Client: A tryptophan sits among leucines at this site on Thermococcus ribonuclease VapC. I'll name binder residues first, then their target partners.

Target: MVIDSNIWVEVLSGNSDVIELLDRVSEDFTLCITPTIYSEVSFVILGHYFTSKTGKKGVYALKKELKKNPELYEIVEKFDELLYELSEAGLLEFLGENEEVIRRSRKLRREYRLLPNDAMILAVCDVYGISKIVTLDDDFLRTHLEVLR

Starting binder: DDDDDDDEDAVEEIEELKAEVEKSAKKFKRGRRGGLSDRDVERVFRELLRKLFLLMLEYVLNGSDDIFQAALDLFRLVRDVLREFRRDDDDDD

Predicted structure:
């Protein structure tokens, strides 16, 4: 089953209700992550950490700080290492995005009225035969995926 | 007071569990399973890996690096025990 970005972010933020949800659903299913989801989560992690260390916000301020303080990337690398350890243990699968996924996402985005990132996630699910998603995004309720909450 | 004690308590709990895993791993290497099937042992250790994953994920941003590192060290130990356990399965049949 695919774990949507908002679930990863809420668990990383210490939301006990979402931690309990992920605990429950991960008993029965292998977790999956896509490049789209990884990119979204890693950006949020970096932004939150940057704001907590500096009190500043915004992409321009973040880019400026990263040029002079690349040690900020260490928080994303901590998340990366966690994902690698899960994958090596057989608890997580990295899924791929290619031309076939992009072609499917075009049709799915119009059919289900999805934003491009959500349509890419849905397209990956279709290509890999994944029927279940864990998400707080109501936009997936109108799709053919089973939404776990 | 509670905030400081919570981190030290969490690290101590993880270290205690690590000692128990090391003890259990030595017993399993000697072929002592205490009446548990290979499937039961594997299930217990996989469940421990899953719980440690959730703990590490929770503490990526908002926790002590000590808690995250202690959890990661234990995660690697359990994974290695499971990997070694599965490798020996073919020889014991």
């Amino acid at each position: 089953m695919v774990i949507d970005s908002n679930i990863w972010v809420e668990v990383l933020s210490g939301n006990s209700d979402v931690i309990e949800l992920l605990d429950r659903v991960s008993e029965d299913f292998t977790l999956c992550i896509t490049p789209t989801i990884y990119s979204e989560v890693s950006f949020v992690i970096l932004g939150h950490y940057f704001t907590s260390k500096t009190g500043k916000k915004g992409v321009y301020a973040l880019k400026k700080e990263l040029k002079k303080n690349p040690e900020l990337y260490e928080i994303v690398e901590k998340f990366d290492e966690l994902l690698y350890e899960l994958s090596e243990a057989g608890l997580l699968e990295f899924l791929g995005e290619n031309e076939e996924v992009i072609r499917r996402s075009r049709k799915l985005r119009r059919e289900y009225r999805l934003l491009p990132n959500d349509a890419m996630i849905l397209a990956v699910c279709d290509v890999y035969g994944i029927s279940k998603i864990v998400t707080l995004d109501d936009d997936f309720l109108r799709t053919h995926l089973e939404v776990l909450r | 007071d509670d905030d400081d004690d919570d981190d030290e308590d969490a690290v101590e709990e993880i270290e205690e569990l690590k000692a128990e895993v090391e003890k259990s791993a030595k017993k399993f290497k000697r072929g002592r399973r205490g009446g548990l099937s290979d499937r039961d042992v594997e299930r217990v250790f996989r469940e421990l890996l899953r719980k440690l994953f959730l703990l590490m994920l929770e503490y990526v941003l908002n926790g002590s690096d000590d808690i995250f590192q202690a959890a990661l060290d234990l995660f690697r130990l359990v994974r290695d025990v499971l990997r070694e356990f599965r490798r020996d399965d073919d020889d014991d049949d």

Consultant: Every structure and binding change here is computed, with nothing measured. Each step is compared with the template, the best design so far.

Client: Leu54 rests on Leu22 and Asp23, and Glu58 on Ile19. Is L54F with E58M a gain-of-binding variant?

Consultant: No, it is predicted to lose binding. Both keep their partners, but binder Phe53 shifts from target Leu22 to Leu82, perhaps nudged by the new ring.

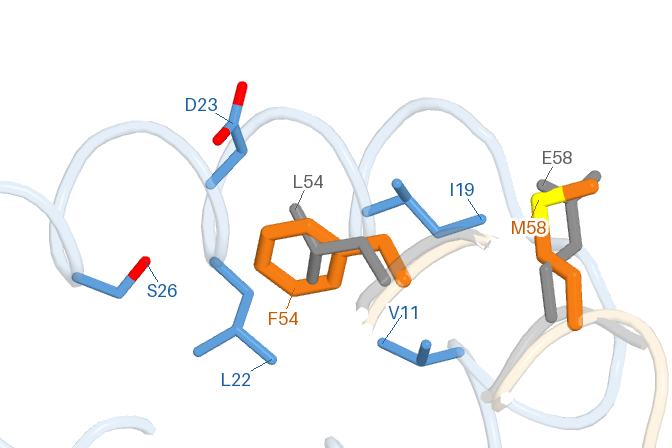
L54F and E58M near target Ile19, Leu22 and Asp23, with old side chains gray, new ones orange and target residues blue. The close-ups each come from a single predicted structure, whose polar contacts are dashed; the text counts only contacts that most of the models share.

Client: Leu49 grazes Ala89 and Leu91, Leu57 nestles against Trp8, Val11, Leu12, Phe79 and Leu82, and Asp65 pairs with Lys78. Would L49M, L57V and D65S compromise the hold?

Consultant: Yes, the predicted hold weakens. Met49 still only grazes, Val57 reaches just Val11 and Leu12, and Ser65 loses the salt bridge. Valine seems too short for this pocket.

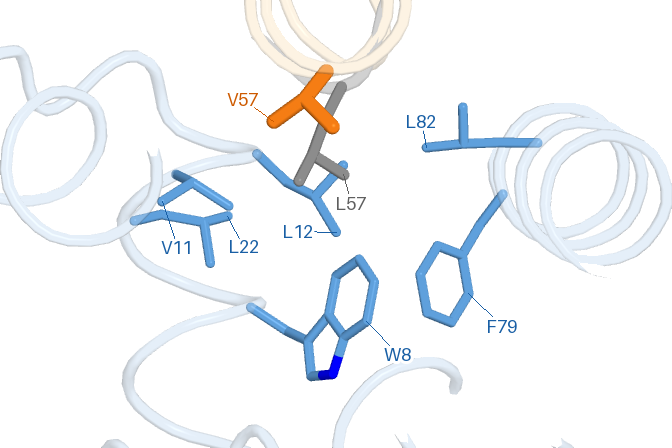
L57V beside target Trp8, Val11 and Leu12.

Client: Met56 touches Leu82, while Leu61 lies against Leu12 and Ile75. What is expected from M56F and L61V?

Consultant: Probably greatly diminished binding, with no reliable complex predicted. The ring may crowd the interface, or valine may fall short.

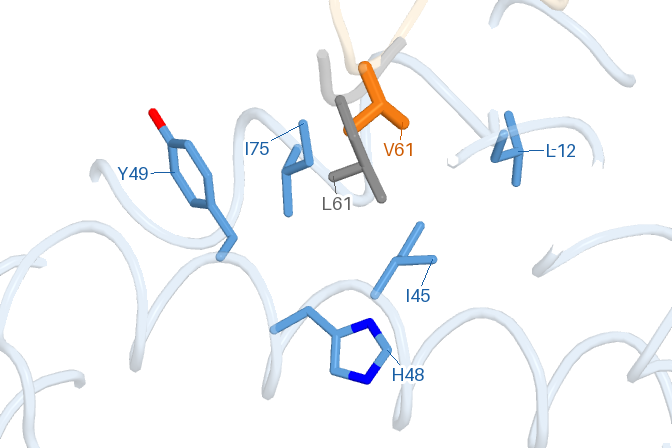
L61V near target Leu12 and Ile75.

Client: Phe53 contacts Trp8, Leu22, Leu31 and Leu86. Is F53Y, with L57N in the neighboring pocket, an upgrade?

Consultant: No, a large predicted downgrade, with no convincing placement. Burying polar groups among hydrophobic residues is probably costly.

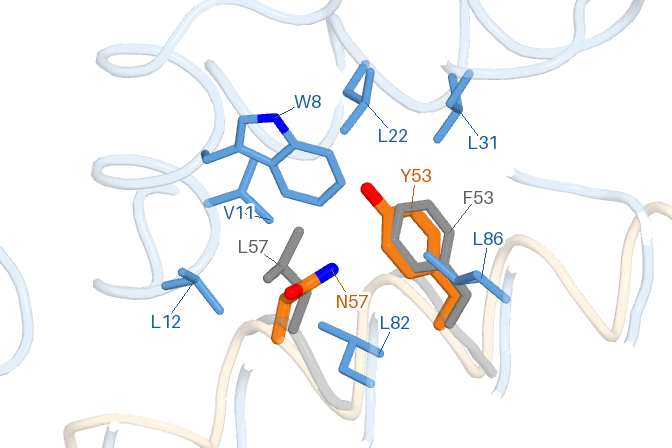
F53Y and L57N around target Trp8, Leu22 and Leu82.

Client: Arg50 bonds to Asp23, Ser26 and Glu27, Arg79 pairs with Glu85 and Glu88, and Leu57 fills its pocket. Do R50Y, L57W and R79Q gain binding?

Consultant: No, the predicted loss is severe and the docking uncertain. Two charges facing acidic patches disappear, and tryptophan may overfill the pocket.

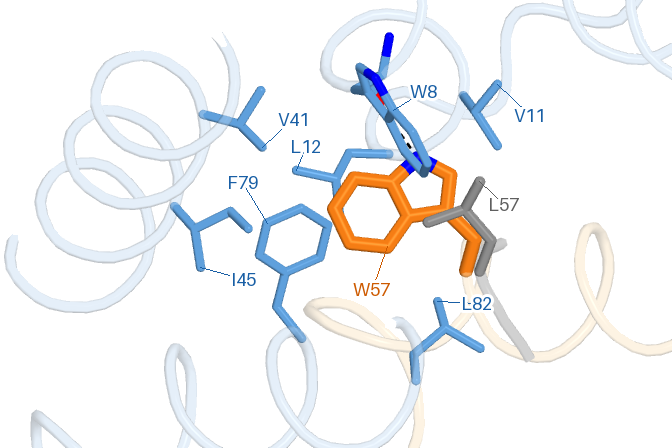
L57W near target Trp8, Phe79 and Leu82.

Client: Lys51 pairs with Asp23, Leu61 covers Leu12 and Ile75, and Phe68 leans on Lys78. Would K51E, L61K and F68L loosen the hold?

Consultant: Probably, and badly; no dependable arrangement emerges. Glu51 could repel Asp23, while Lys61 brings charge to a greasy patch.

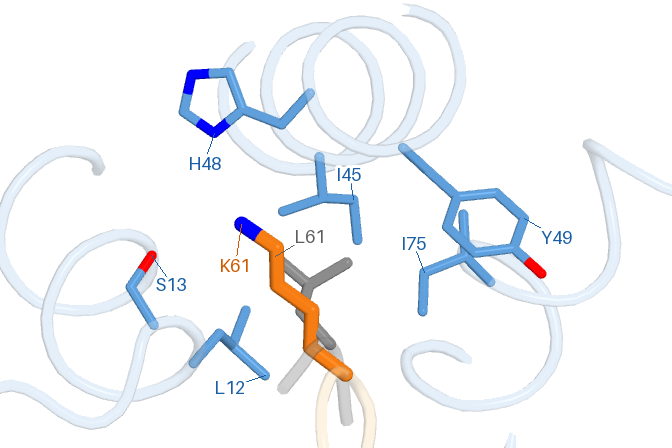
L61K near target Leu12, Ile45 and Ile75.

Client: Asp5 and Gln69 have no steady partners, while Arg79 bridges Glu85 and Glu88. What should D5E, Q69R and R79K do?

Consultant: Probably improve binding, so they enter the template. Glu5 stays unengaged, Lys79 keeps both bridges, and Arg69 adds one to Glu81. That extra pairing plausibly helps, though it isn't tested alone.

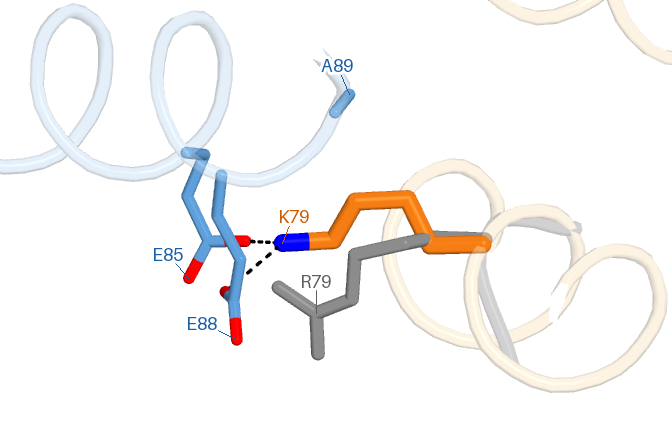
R79K beside target Glu85, Glu88 and Ala89.

Client: Val60 touches Leu12, Lys78 and Phe79, and Leu72 touches Glu81 and Glu85. Are V60I and L72M an upgrade?

Consultant: Yes, a predicted upgrade, and both carry forward. Met72 keeps its partners. Ile60 loses a backbone hydrogen bond to Lys78 but also reaches Ile75, suggesting its extra carbon fills spare room.

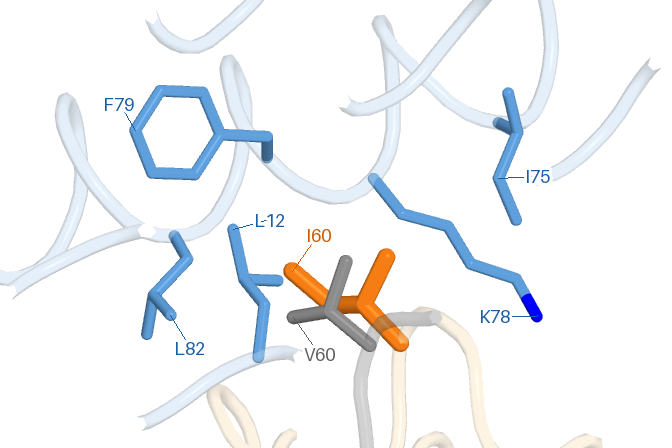
V60I among target Leu12, Ile75, Lys78 and Phe79.

Client: Met56 touches Leu82, Arg76 bridges Glu81 and Glu85, and Asp80 has no steady contact. Do M56I, R76K and D80G gain binding?

Consultant: No, predicted binding is neutral, so the template stands. Ile56 retains Leu82, Gly80 is unengaged, and Lys76 keeps only the Glu81 bridge, which may suffice.

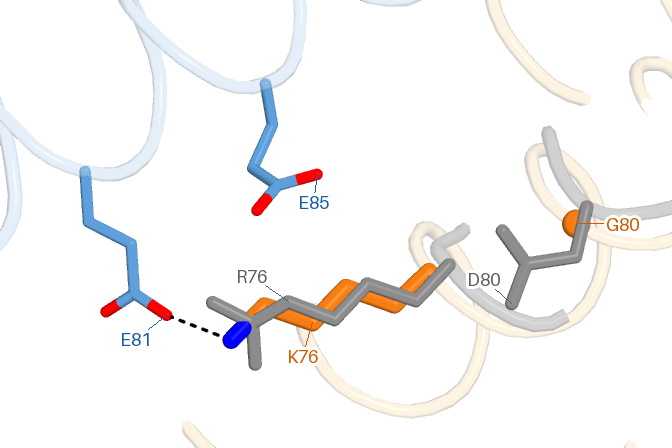
R76K and D80G with target Glu81 and Glu85.

Client: Phe53 sits in the Trp8 and leucine cluster, Asp65 pairs with Lys78, and Arg76 with Glu81 and Glu85. Would F53Y, D65E and R76K compromise the hold?

Consultant: Unlikely; it probably stays the same. Glu65 keeps its bridge and Lys76 keeps Glu81. Tyr53 shifts toward Leu91 and hydrogen-bonds to Ser26, apparently satisfying its hydroxyl. That casts suspicion on L57N in the earlier pairing.

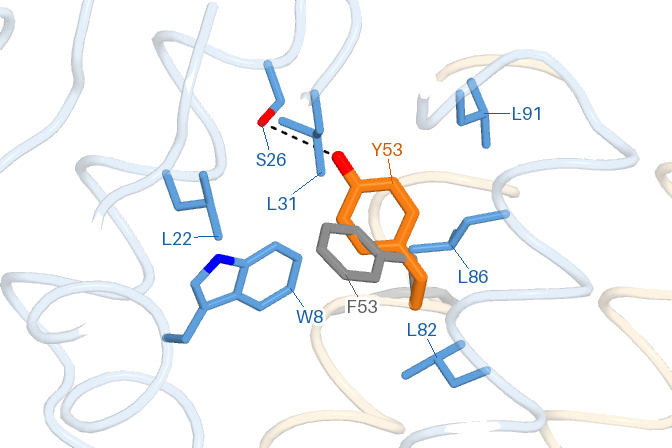
F53Y near target Ser26, Leu31, Leu86 and Leu91.

Client: Leu61 now touches Leu12, His48 and Ile75, while Phe53 and Phe68 sit as before. What is expected of F53L, L61E and F68N?

Consultant: Probably much weaker binding, without a trustworthy bound structure. Two rings go, and Glu61 may be poorly solvated against nonpolar neighbors.

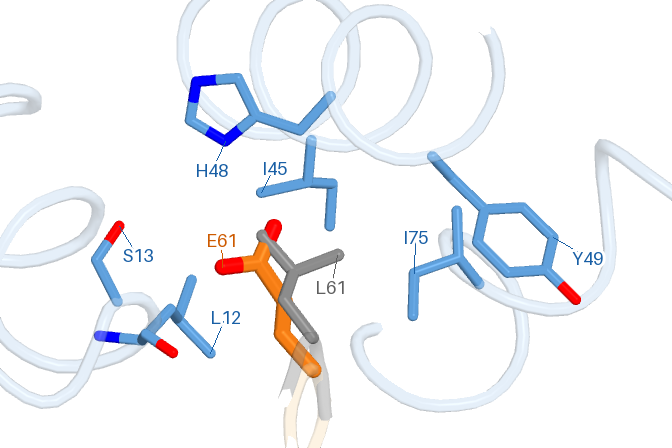
L61E near target Leu12, His48 and Ile75.

Client: Leu61 holds that patch, Arg69 pairs with Glu81, and Arg76 with Glu81 and Glu85. Are L61N, R69K and R76N an upgrade?

Consultant: No, a steep predicted downgrade. Asn61 only brushes the patch, Lys69 has no steady partner, and Asn76 scarcely meets Glu85. Lost packing and salt bridges probably add up.

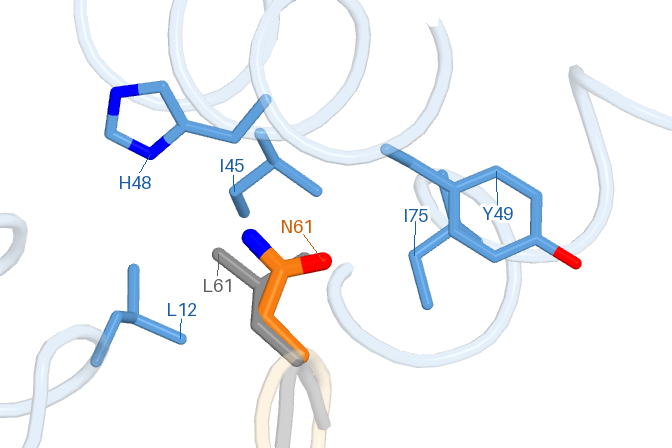
L61N facing target Leu12, His48 and Ile75.

Client: Arg50 engages Asp23, Ser26 and Glu27, Leu57 lies against Trp8, and Lys79 bridges Glu85 and Glu88. Do R50Y, L57N and K79N gain binding?

Consultant: No, predicted binding collapses, leaving contacts uncertain. The hydrophobic center and both charged flanks probably suffer together.

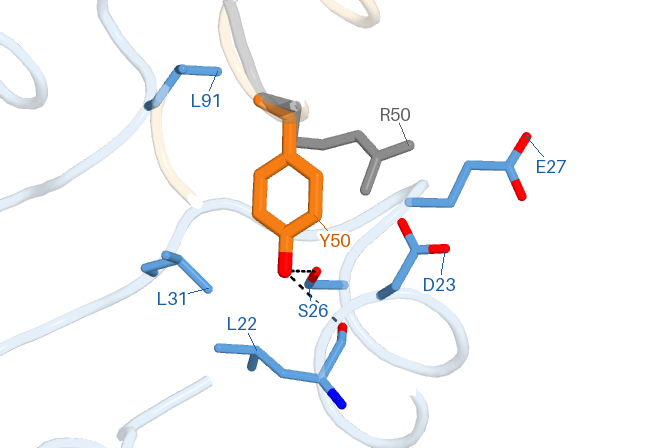
R50Y near target Asp23, Ser26 and Glu27.

Client: Lys51 pairs with Asp23, Ile60 meets Leu12, Ile75, Lys78 and Phe79, and Arg69 pairs with Glu81. Would K51I, I60K and R69H weaken the hold?

Consultant: Very likely, and greatly; no credible complex forms. Two salt bridges are at risk, and Lys60 would put charge in a nonpolar recess beside target Lys78.

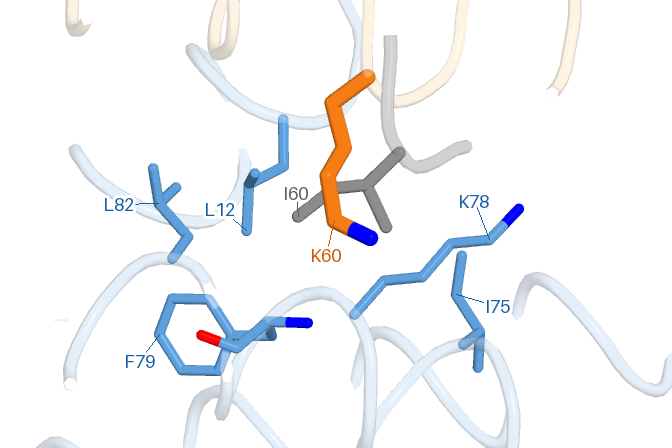
I60K near target Ile75, Lys78 and Phe79.

Client: Glu47 sits near like-charged Glu27, Leu49 touches Leu91, and Lys79 bridges Glu85 and Glu88. What should E47Q, L49F and K79L do?

Consultant: Probably diminish binding sharply. Gln47 removes the repulsion and Phe49 adds Leu86 and Ala89, but Leu79 loses both bridges. That may outweigh the gains, or the ring may disturb nearby packing.

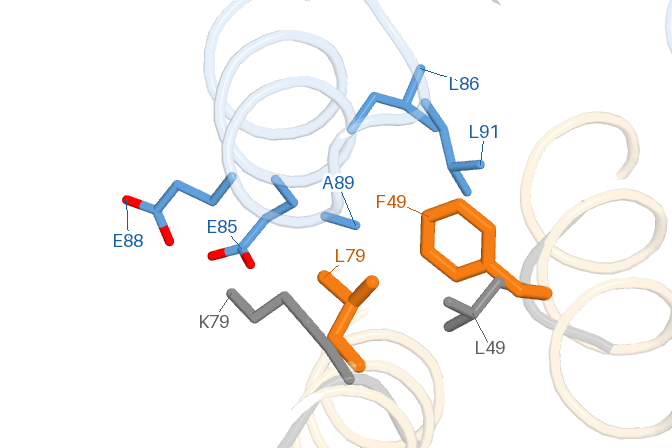
K79L and L49F near target Glu85, Glu88 and Leu91.

Client: Asp40 has no steady contact, Leu49 touches Leu91, and Phe53 meets Trp8 and the leucines. Are D40Q, L49M and F53M an upgrade?

Consultant: Yes, a predicted upgrade, and the new template. Gln40 is unengaged, Met49 moves to Ala89, Met53 keeps only Leu31 and Leu86, and binder Arg46 reaches target Leu91. Flexible methionines might settle better, but the contacts don't explain the gain.

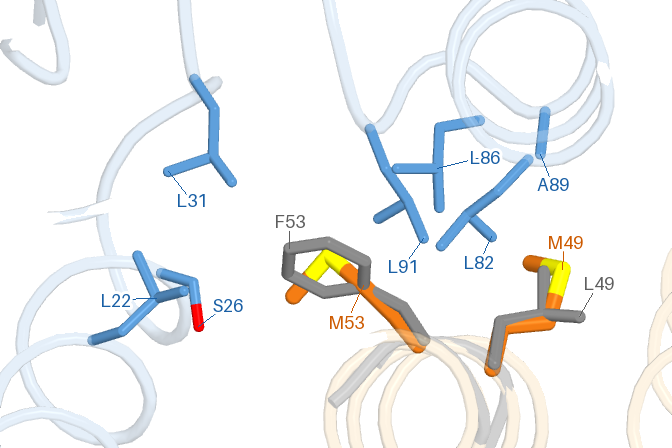
F53M and L49M near target Leu31, Leu86 and Ala89.

Client: Arg46 rests on Leu91, while binder Glu22 and Asp89 lack steady partners. Do E22D, R46Y and D89T gain binding?

Consultant: No, predicted binding is neutral. Tyr46 keeps Leu91 and the others stay unengaged, so this contact seems not to need charge.

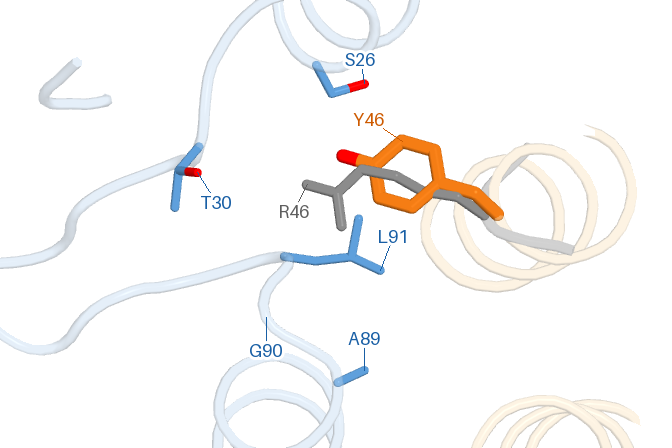
R46Y beside target Gly90 and Leu91.

Client: Glu58 touches Ile19, and Asp65 pairs with Lys78. Would E58D and D65N compromise the hold?

Consultant: Unlikely; it probably stays the same, and neither is adopted. Asp58 retains Ile19, and Asn65 hydrogen-bonds to Lys78, apparently an adequate replacement for the bridge.

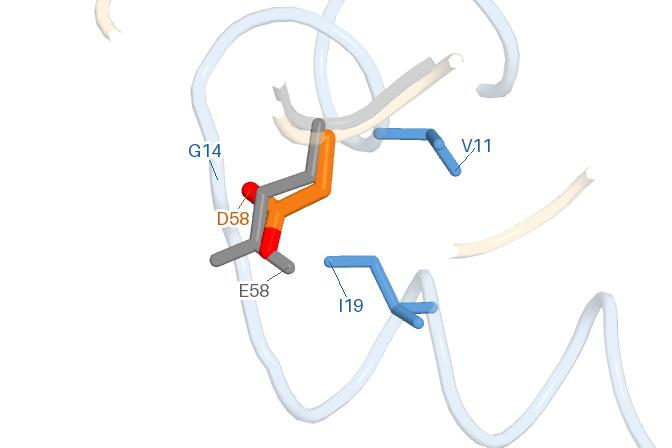
E58D near target Gly14 and Ile19.

Client: Which design is best overall?

Consultant: The one carrying D5E, D40Q, L49M, F53M, V60I, Q69R, L72M and R79K, predicted to bind far better than the start.

Final binder: DDDDEDDEDAVEEIEELKAEVEKSAKKFKRGRRGGLSDRQVERVFRELMRKLMLLMLEYILNGSDDIFRAAMDLFRLVKDVLREFRRDDDDDD

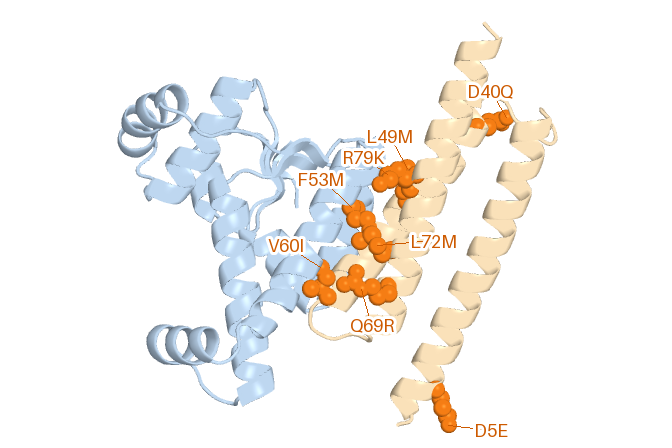
The final complex, target pale blue and binder pale orange, with changed side chains as orange spheres.

Client: So what does this target want?

Consultant: The predictions favor a hydrophobic center: binder Leu57 against target Trp8 and Phe79, Ile60 and Leu61 over target Leu12 and Ile75, and Met53 on target Leu31 and Leu86. Binder Phe75, never varied, covers target Leu86 and Leu91.

They also favor positive flanks, with binder Arg50 and Lys51 facing target Asp23, and binder Arg69, Arg76 and Lys79 along target Glu81, Glu85 and Glu88. Binder positions 46, 58 and 65 tolerate some variety.

Since substitutions come in groups, individual blame is tentative, but the predictions argue against shrinking or enlarging binder Leu57, putting polar or charged side chains at 57, 60 or 61, and stripping positive charge from the flanks.